# Edits to a minibinder against an Asp23/Gls24 family protein

The target was an Asp23/Gls24 family envelope stress response protein from Actinomycetes.

Target sequence: MSTPDAVAIERAVRAVPGVGAMHAGPHGTASSFTADGRIWGVRIAPDAIDIHVTSYPGLDLQALGKAVRAAVLAVAGDYAGKVRVHIEDLVEPDDLASDAGQPSPGRTS

Starting binder sequence: SLEEKKRKYNRNLNIMLLGKREVKKILRKTKGKDKKARKLFKKVSKLVEKLQELMEEDDLDKNEEEMEKIFFRFMMDMAN

The predicted pose of the binder on its target:
Amino acid sequence: MSTPDAVAIERAVRAVPGVGAMHAGPHGTASSFTADGRIWGVRIAPDAIDIHVTSYPGLDLQALGKAVRAAVLAVAGDYAGKVRVHIEDLVEPDDLASDAGQPSPGRTS
Amino acid sequence: SLEEKKRKYNRNLNIMLLGKREVKKILRKTKGKDKKARKLFKKVSKLVEKLQELMEEDDLDKNEEEMEKIFFRFMMDMAN
Repeated sequence: MSTPDAVAIERAVRAVPGVGAMHAGPHGTASSFTADGRIWGVRIAPDAIDIHVTSYPGLDLQALGKAVRAAVLAVAGDYAGKVRVHIEDLVEPDDLASDAGQPSPGRTS
Repeated sequence: SLEEKKRKYNRNLNIMLLGKREVKKILRKTKGKDKKARKLFKKVSKLVEKLQELMEEDDLDKNEEEMEKIFFRFMMDMAN
């Protein structure tokens, strides 16, 4: 059994409507390492894949979580563990515009 | 109805995530030195995580009491 592809997972998650950005989790540790560097917001373990994202206020967050989970399962191959989706923050468009540059997923304050 | 419960808990999750964001702003302004805000952030983060987990299960009626307790605890913690 091969390890699921973190790059493919990140790409699939970012394509789900309502996902704002990938997030490093509440402790700044949610990531995967690949040949091309660190993928934030994707943590792959034998028992679970944990996905950490931001969204926007007012959306149906339950539906978002289910859609992200489905997108991950669609690209995770024969992965047998659980897929857990963590919505870590709700970001207003004005908050994004006021940040210098593009924020990295999972920046700690 | 089931749809009303789904709307209620989605609203609750929205409120809790916005509250978590406000606590994070306090931590950012105090550069993490506010111990009360650090403890609150950890508590709220765990409550958010648990609510999301329970909402993802398809049996909302089974989890209703626990989800109500989580939101009540959130409100109490934020009132400090």

All structures and binding effects were computed rather than measured, and could be mistaken.

## 1. Mutant R21E/E49S

R21E/E49S probably caused a large loss in predicted affinity, and the mutant could not be placed reliably on the target. Binder R21, in helix 1, had formed a salt bridge with target D89, while binder E49, in helix 2, had rested against target H86. A glutamate facing D89 would turn attraction into repulsion, a plausible cause, although neither edit was tested alone.

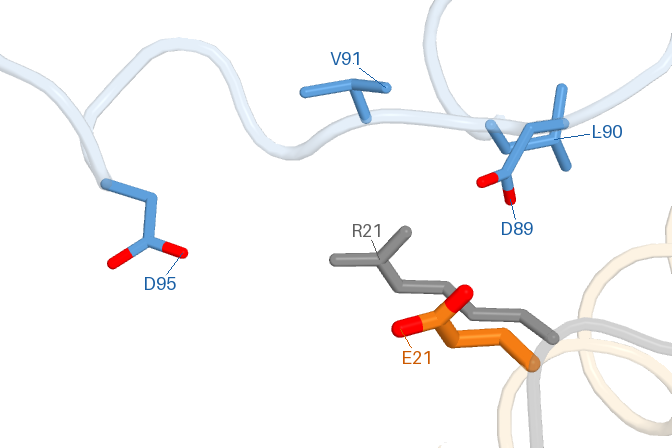
R21E near target D89 and D95, with the old side chain in gray, the new one in orange and target residues in blue. Throughout, dashed lines are the polar contacts of just the one model drawn; the description keeps to bonds found in a majority of the models.

## 2. Mutant N14I/L18R

When N14I/L18R was introduced, predicted binding improved. In helix 1, binder N14 had hydrogen-bonded to the target backbone at G58 and L59, whereas isoleucine only grazed target L61 and L90. Binder position 18 exchanged packing on L90 for a salt bridge with target E92, and binder N10 rearranged its hydrogen bonds along the target's L59–Q62 stretch. The new charge pair may have outweighed the bonds lost at position 14. Both edits were carried forward.

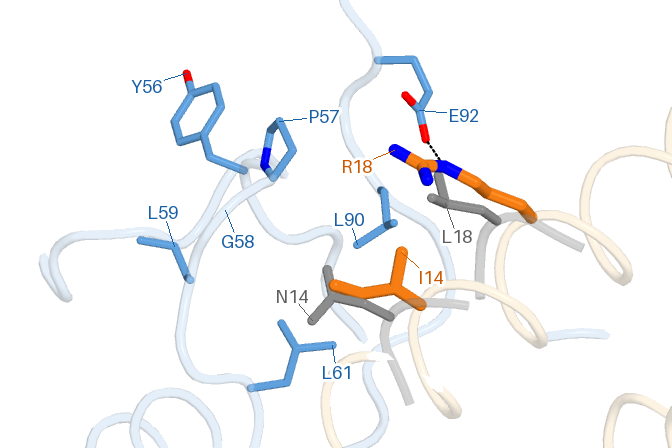
N14I/L18R beside target G58, L59, L61, L90 and E92.

## 3. Mutant L17P/F41I

L17P/F41I probably left the binder holding the target far less tightly, with no dependable complex predicted. Binder L17 had lain against I87, E88 and L90 in the target's strand region, while binder F41, in helix 2, had only brushed target P26. Proline lacks a backbone NH and tends to kink helices, making L17P the likelier cause.

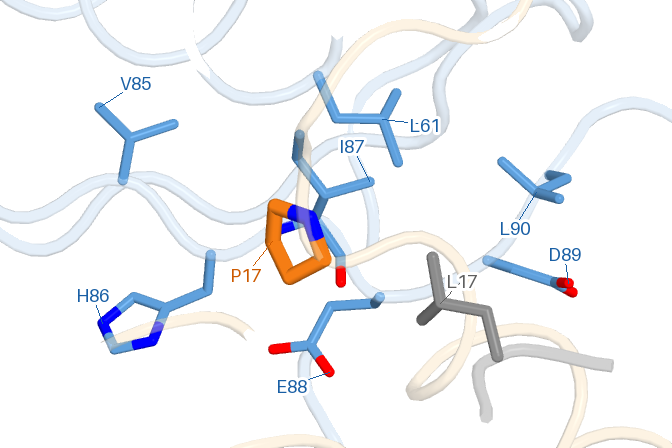
L17P, overlaid on the earlier design's pose, beside target I87, E88 and L90.

## 4. Mutant I14H

I14H gave a probable gain in predicted affinity. Where isoleucine had made only glancing contact, histidine packed against target P57, G58, L61 and L90 and restored a hydrogen bond to the G58 backbone. Binder R18 and R21 also settled against target L90 and D89, respectively. A ring that both packs and hydrogen-bonds appeared to suit this mix of leucines and exposed loop backbone. The mutant became the best design so far.

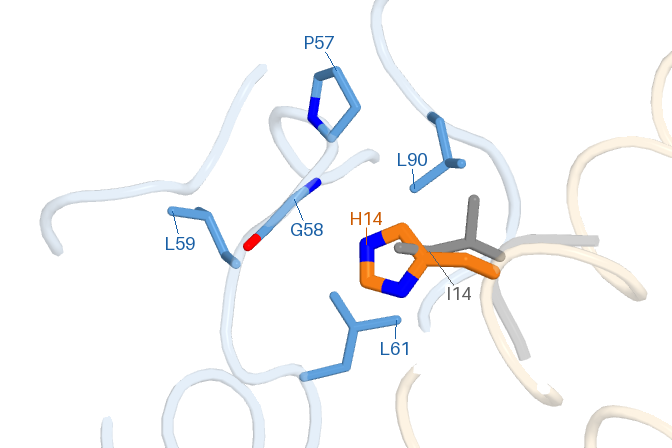
I14H among target P57, G58, L59, L61 and L90.

## 5. Mutant K20L/K24R

With K20L/K24R in the best design so far, predicted binding weakened sharply, and no convincing bound arrangement emerged. Binder K20, in helix 1, had held target E88 through a salt bridge and a hydrogen bond to its backbone, and leucine's side chain can supply neither. K24R, which had its site against the target's terminal S109, preserved the charge and seemed less likely to be responsible.

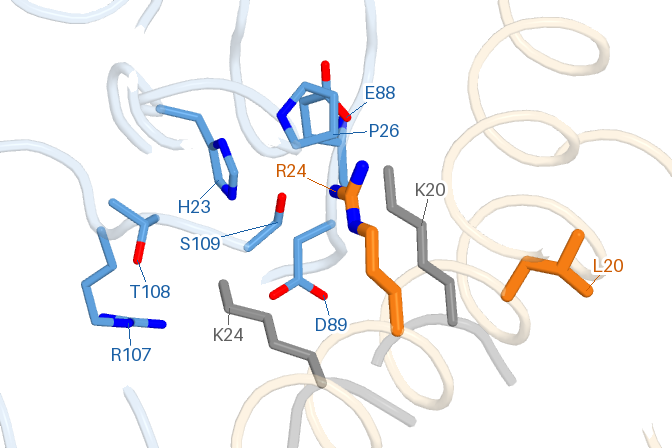
K20L/K24R, overlaid on the earlier design's pose, near target E88, D89 and S109.

## 6. Mutant L13V/L17H/R28Y

L13V/L17H/R28Y was predicted to leave the binder attached much less tightly. Binder V13 still touched target L61, and R28Y removed a positive charge from beside target R107. Histidine at binder position 17 contacted target E88, D89 and L90 but no longer I87, while binder R18 and R21 lost packing. A polar ring may have fitted poorly between the target's aliphatic side chains, though the edits were not separated.

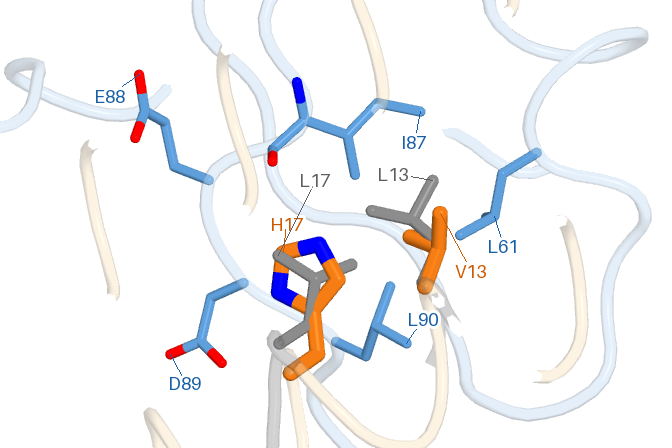
L13V/L17H beside target L61, I87, E88, D89 and L90.

## 7. Mutant K5L

K5L probably made no real difference to predicted affinity. Neither side chain at this early helix 1 position engaged the target consistently, and the edit was not retained.

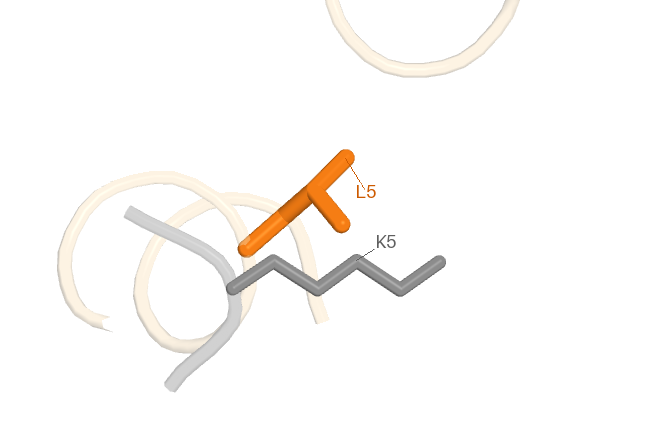
K5L, with no target residue close enough to draw.

## 8. Mutant H14Q/E49D

Introducing H14Q/E49D left predicted binding essentially unchanged. Binder Q14 hydrogen-bonded to the target backbone at G58 and L59 and packed on L61 and L90, apparently reproducing histidine's dual role. Binder D49 gained a hydrogen bond to target H86 but sat near the like charge of E88. Binder K20 lost its backbone hydrogen bond while keeping its salt bridge. Neither edit was carried forward.

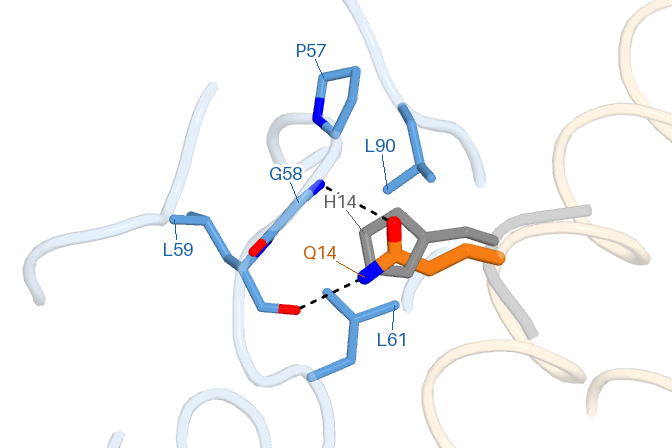
H14Q beside target G58, L59, L61 and L90.

## 9. Mutant M75L

M75L probably left the binder holding the target just as tightly in the model. This helix 3 position had no lasting target contact with either residue, and minor packing losses at binder H14 and R21 carried no evident cost. The edit was dropped.

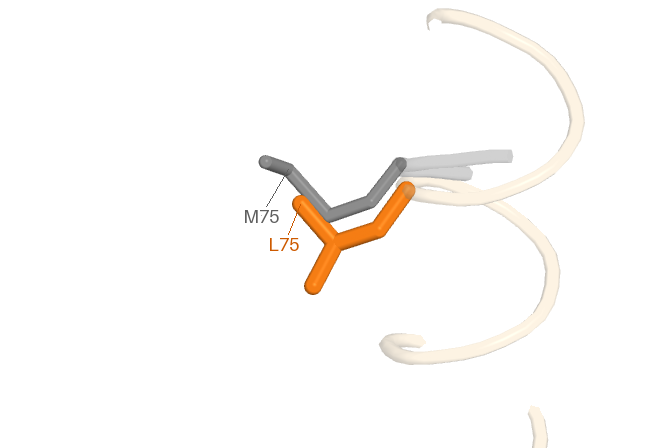
M75L, with no target residue within drawing range.

## 10. Mutant F72G

F72G made no appreciable difference to predicted affinity and was not kept. Binder position 72, in helix 3, did not engage the target before or after. Glycine can destabilize a helix, so the result need not mean that folding was unaffected.

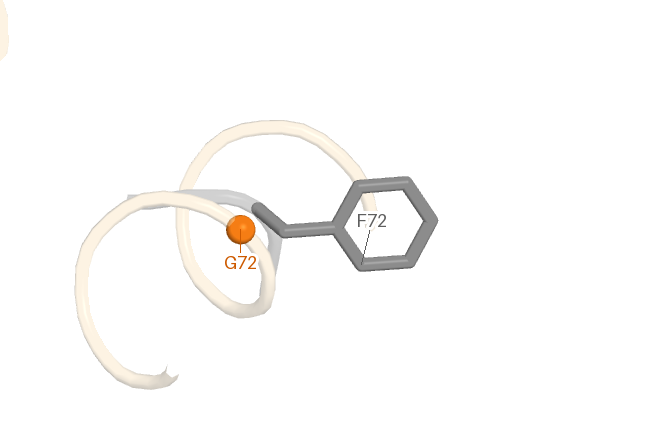
F72G, with no target residue nearby to show.

## 11. Mutant R18L/Q52Y/D58E

When R18L/Q52Y/D58E entered the best design so far, predicted binding stayed about the same. Binder L18 packed on target L90, as arginine had. In helix 2, binder Y52 gave up glutamine's hydrogen bond to the target I87 backbone for light contacts spread from L61 to K66 and over V85 and I87. In the following loop, D58E removed the salt bridge to target K66, while binder E49 gained a hydrogen bond to target H86. The lost bonds were apparently dispensable or compensated. No edit was retained.

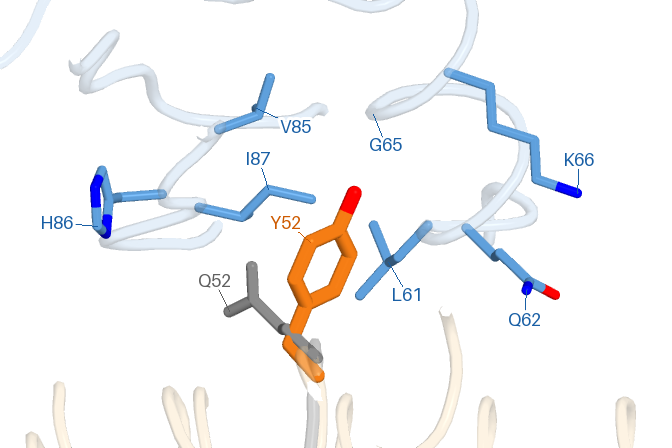
Q52Y among target L61, Q62, K66, V85 and I87.

## 12. Mutant I15A/L60F/E65K

I15A/L60F/E65K was predicted to leave the binder gripping the target more tightly. Binder F60, in helix 3, reached target Q62, which leucine had not, and binder D58 gained a hydrogen bond to the same residue. Binder positions 15 and 65 remained without stable target contacts. Closer packing around Q62 offered an explanation, but L60F was not isolated. All three edits were carried forward.

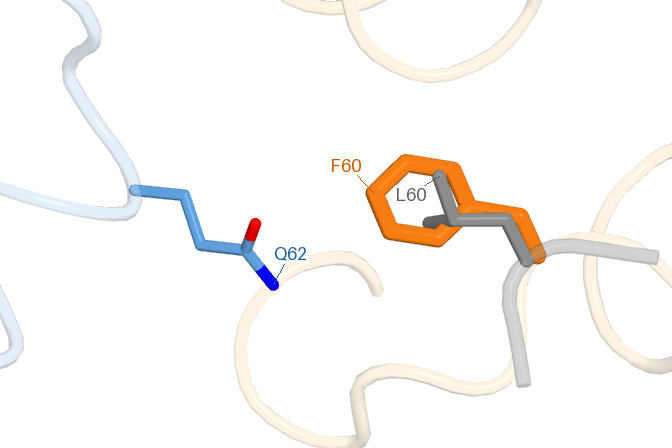
L60F beside target Q62.

## 13. Mutant K20L/K24R

On this background, K20L/K24R produced a large predicted loss in affinity, again without a trustworthy complex. Binder K24 had no persistent target contact here, whereas K20 still held target E88. This strengthened the inference that losing the lysine at position 20 did the damage.

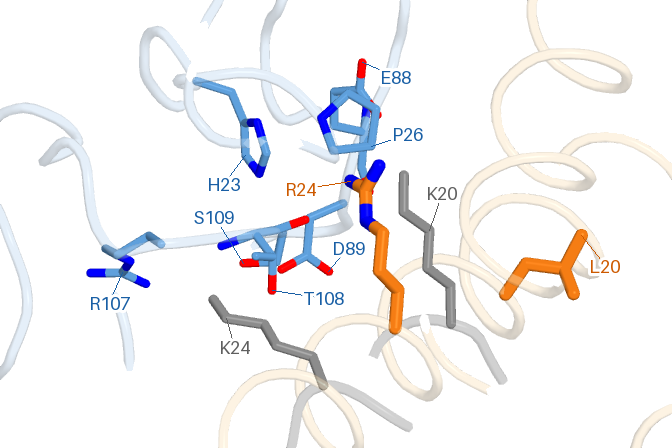
K20L/K24R, superposed on the earlier design's pose, near target E88, D89 and S109.

## 14. Mutant R7E/F72G/R73D

Adding R7E/F72G/R73D left predicted binding essentially as it was. None of these binder positions, in helices 1 and 3, held the target before or after, suggesting that charge reversals were tolerated away from the interface. The edits were discarded.

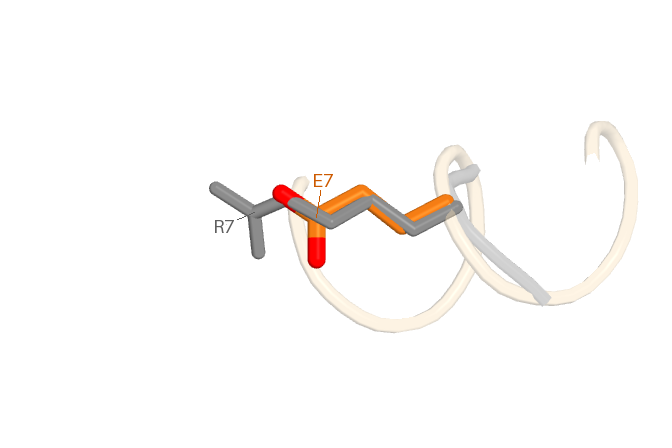
R7E, with no target residue close enough to draw.

## 15. Mutant R18K/Q52K

R18K/Q52K probably left the binder holding the target far less tightly in the model. Binder K18 still packed on target L90, but K52 left target I87 and hydrogen-bonded to the V85 backbone instead. Binder D58 and F60 lost their contacts with target Q62, and D58 also parted from target K66. Since Y52 had lacked the I87 hydrogen bond without evident penalty, the lysine's charge or the wider loosening around Q62 was a likelier explanation, though R18K could have contributed.

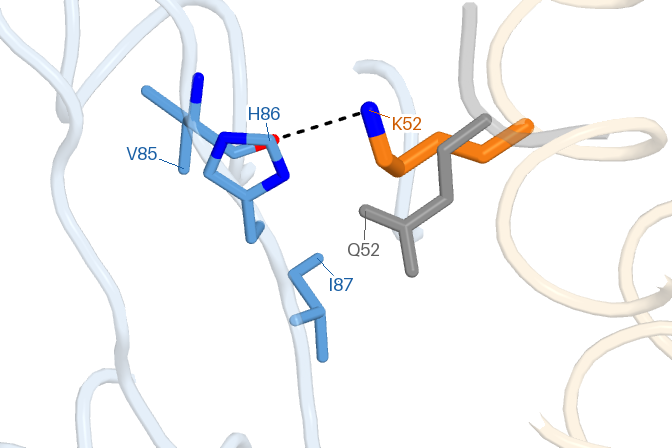
Q52K beside target V85, H86 and I87.

## 16. Mutant H14Q/K20L/K24R

H14Q/K20L/K24R led to a steep fall in predicted affinity, and the binder's position became uncertain. Glutamine at binder position 14 had been tolerated earlier, whereas K20L/K24R had already proved damaging in the predictions. The missing salt bridge to target E88 was again the simplest interpretation.

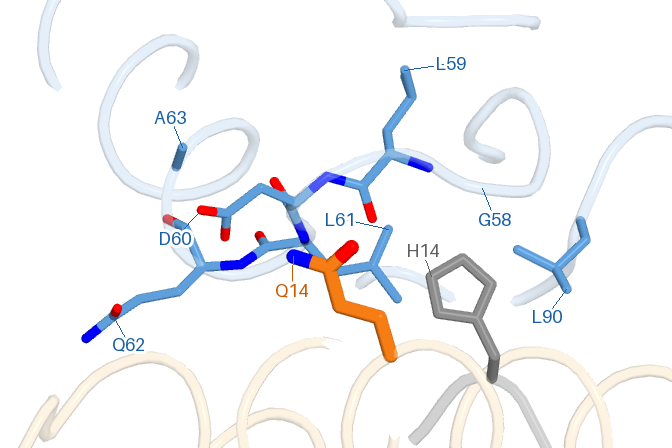
H14Q, overlaid on the earlier design's pose, near target G58, L59, L61 and L90.

## 17. Mutant N12Y/E22M

With N12Y/E22M in the best design so far, predicted binding was practically unchanged. Both binder positions lay in helix 1, but neither the original residues nor their more hydrophobic replacements made sustained target contact. The edits were not kept.

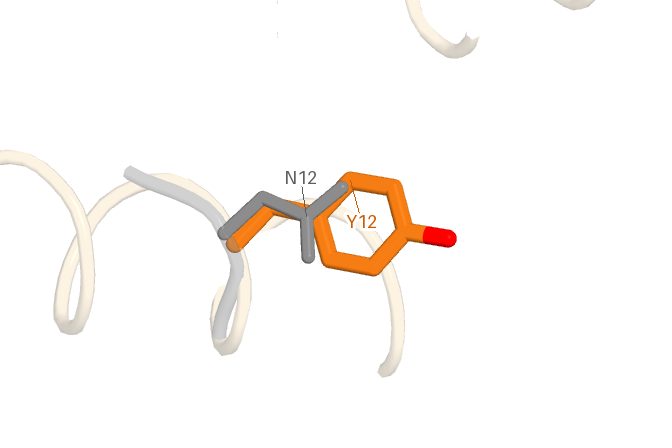
N12Y, with no target residue within drawing range.

## Final design and target preferences

The best design overall was mutant 12, which differed from the start by N14H/I15A/L18R/L60F/E65K. It was predicted to bind far better than the starting binder, with a confidently modelled interface.

Final binder sequence: SLEEKKRKYNRNLHAMLRGKREVKKILRKTKGKDKKARKLFKKVSKLVEKLQELMEEDDFDKNEKEMEKIFFRFMMDMAN

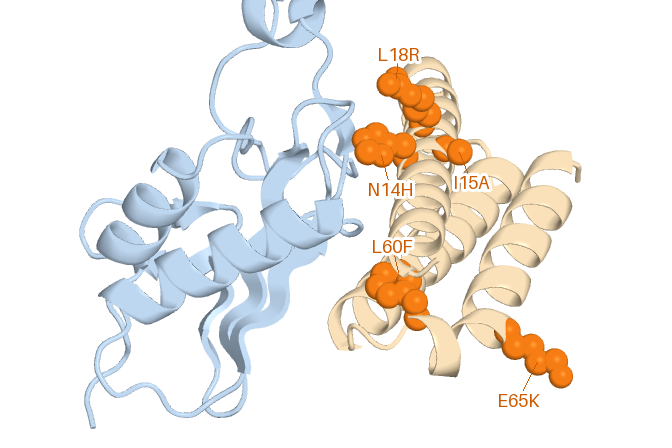
The final complex, with the target in pale blue, the binder in pale orange and side chains that differ from the start as orange spheres.

The predictions favored positive charge on helix 1 facing the target's acidic residues: binder K20 against E88, and binder R21 against D89 and D95. They favored leucine at binder position 17, against target I87 and L90, and histidine or glutamine at 14, packing on target L61 and L90 while hydrogen-bonding to the G58 backbone. Binder N10 and L13 extended this contact along target L59–L61. Binder position 18 accepted arginine or leucine against target L90, and its salt bridge to E92 did not persist.

Beyond helix 1, the favored arrangement placed an uncharged residue such as binder Q52 by target I87, binder E56 and D58 opposite target R69 and K66, and binder F60 against target Q62. The predictions argued against an acid at binder position 21, leucine at 20, proline or histidine at 17, and lysine at 52, although each was tested only alongside other edits. Mutants altered solely at positions away from the target offered no predicted gain.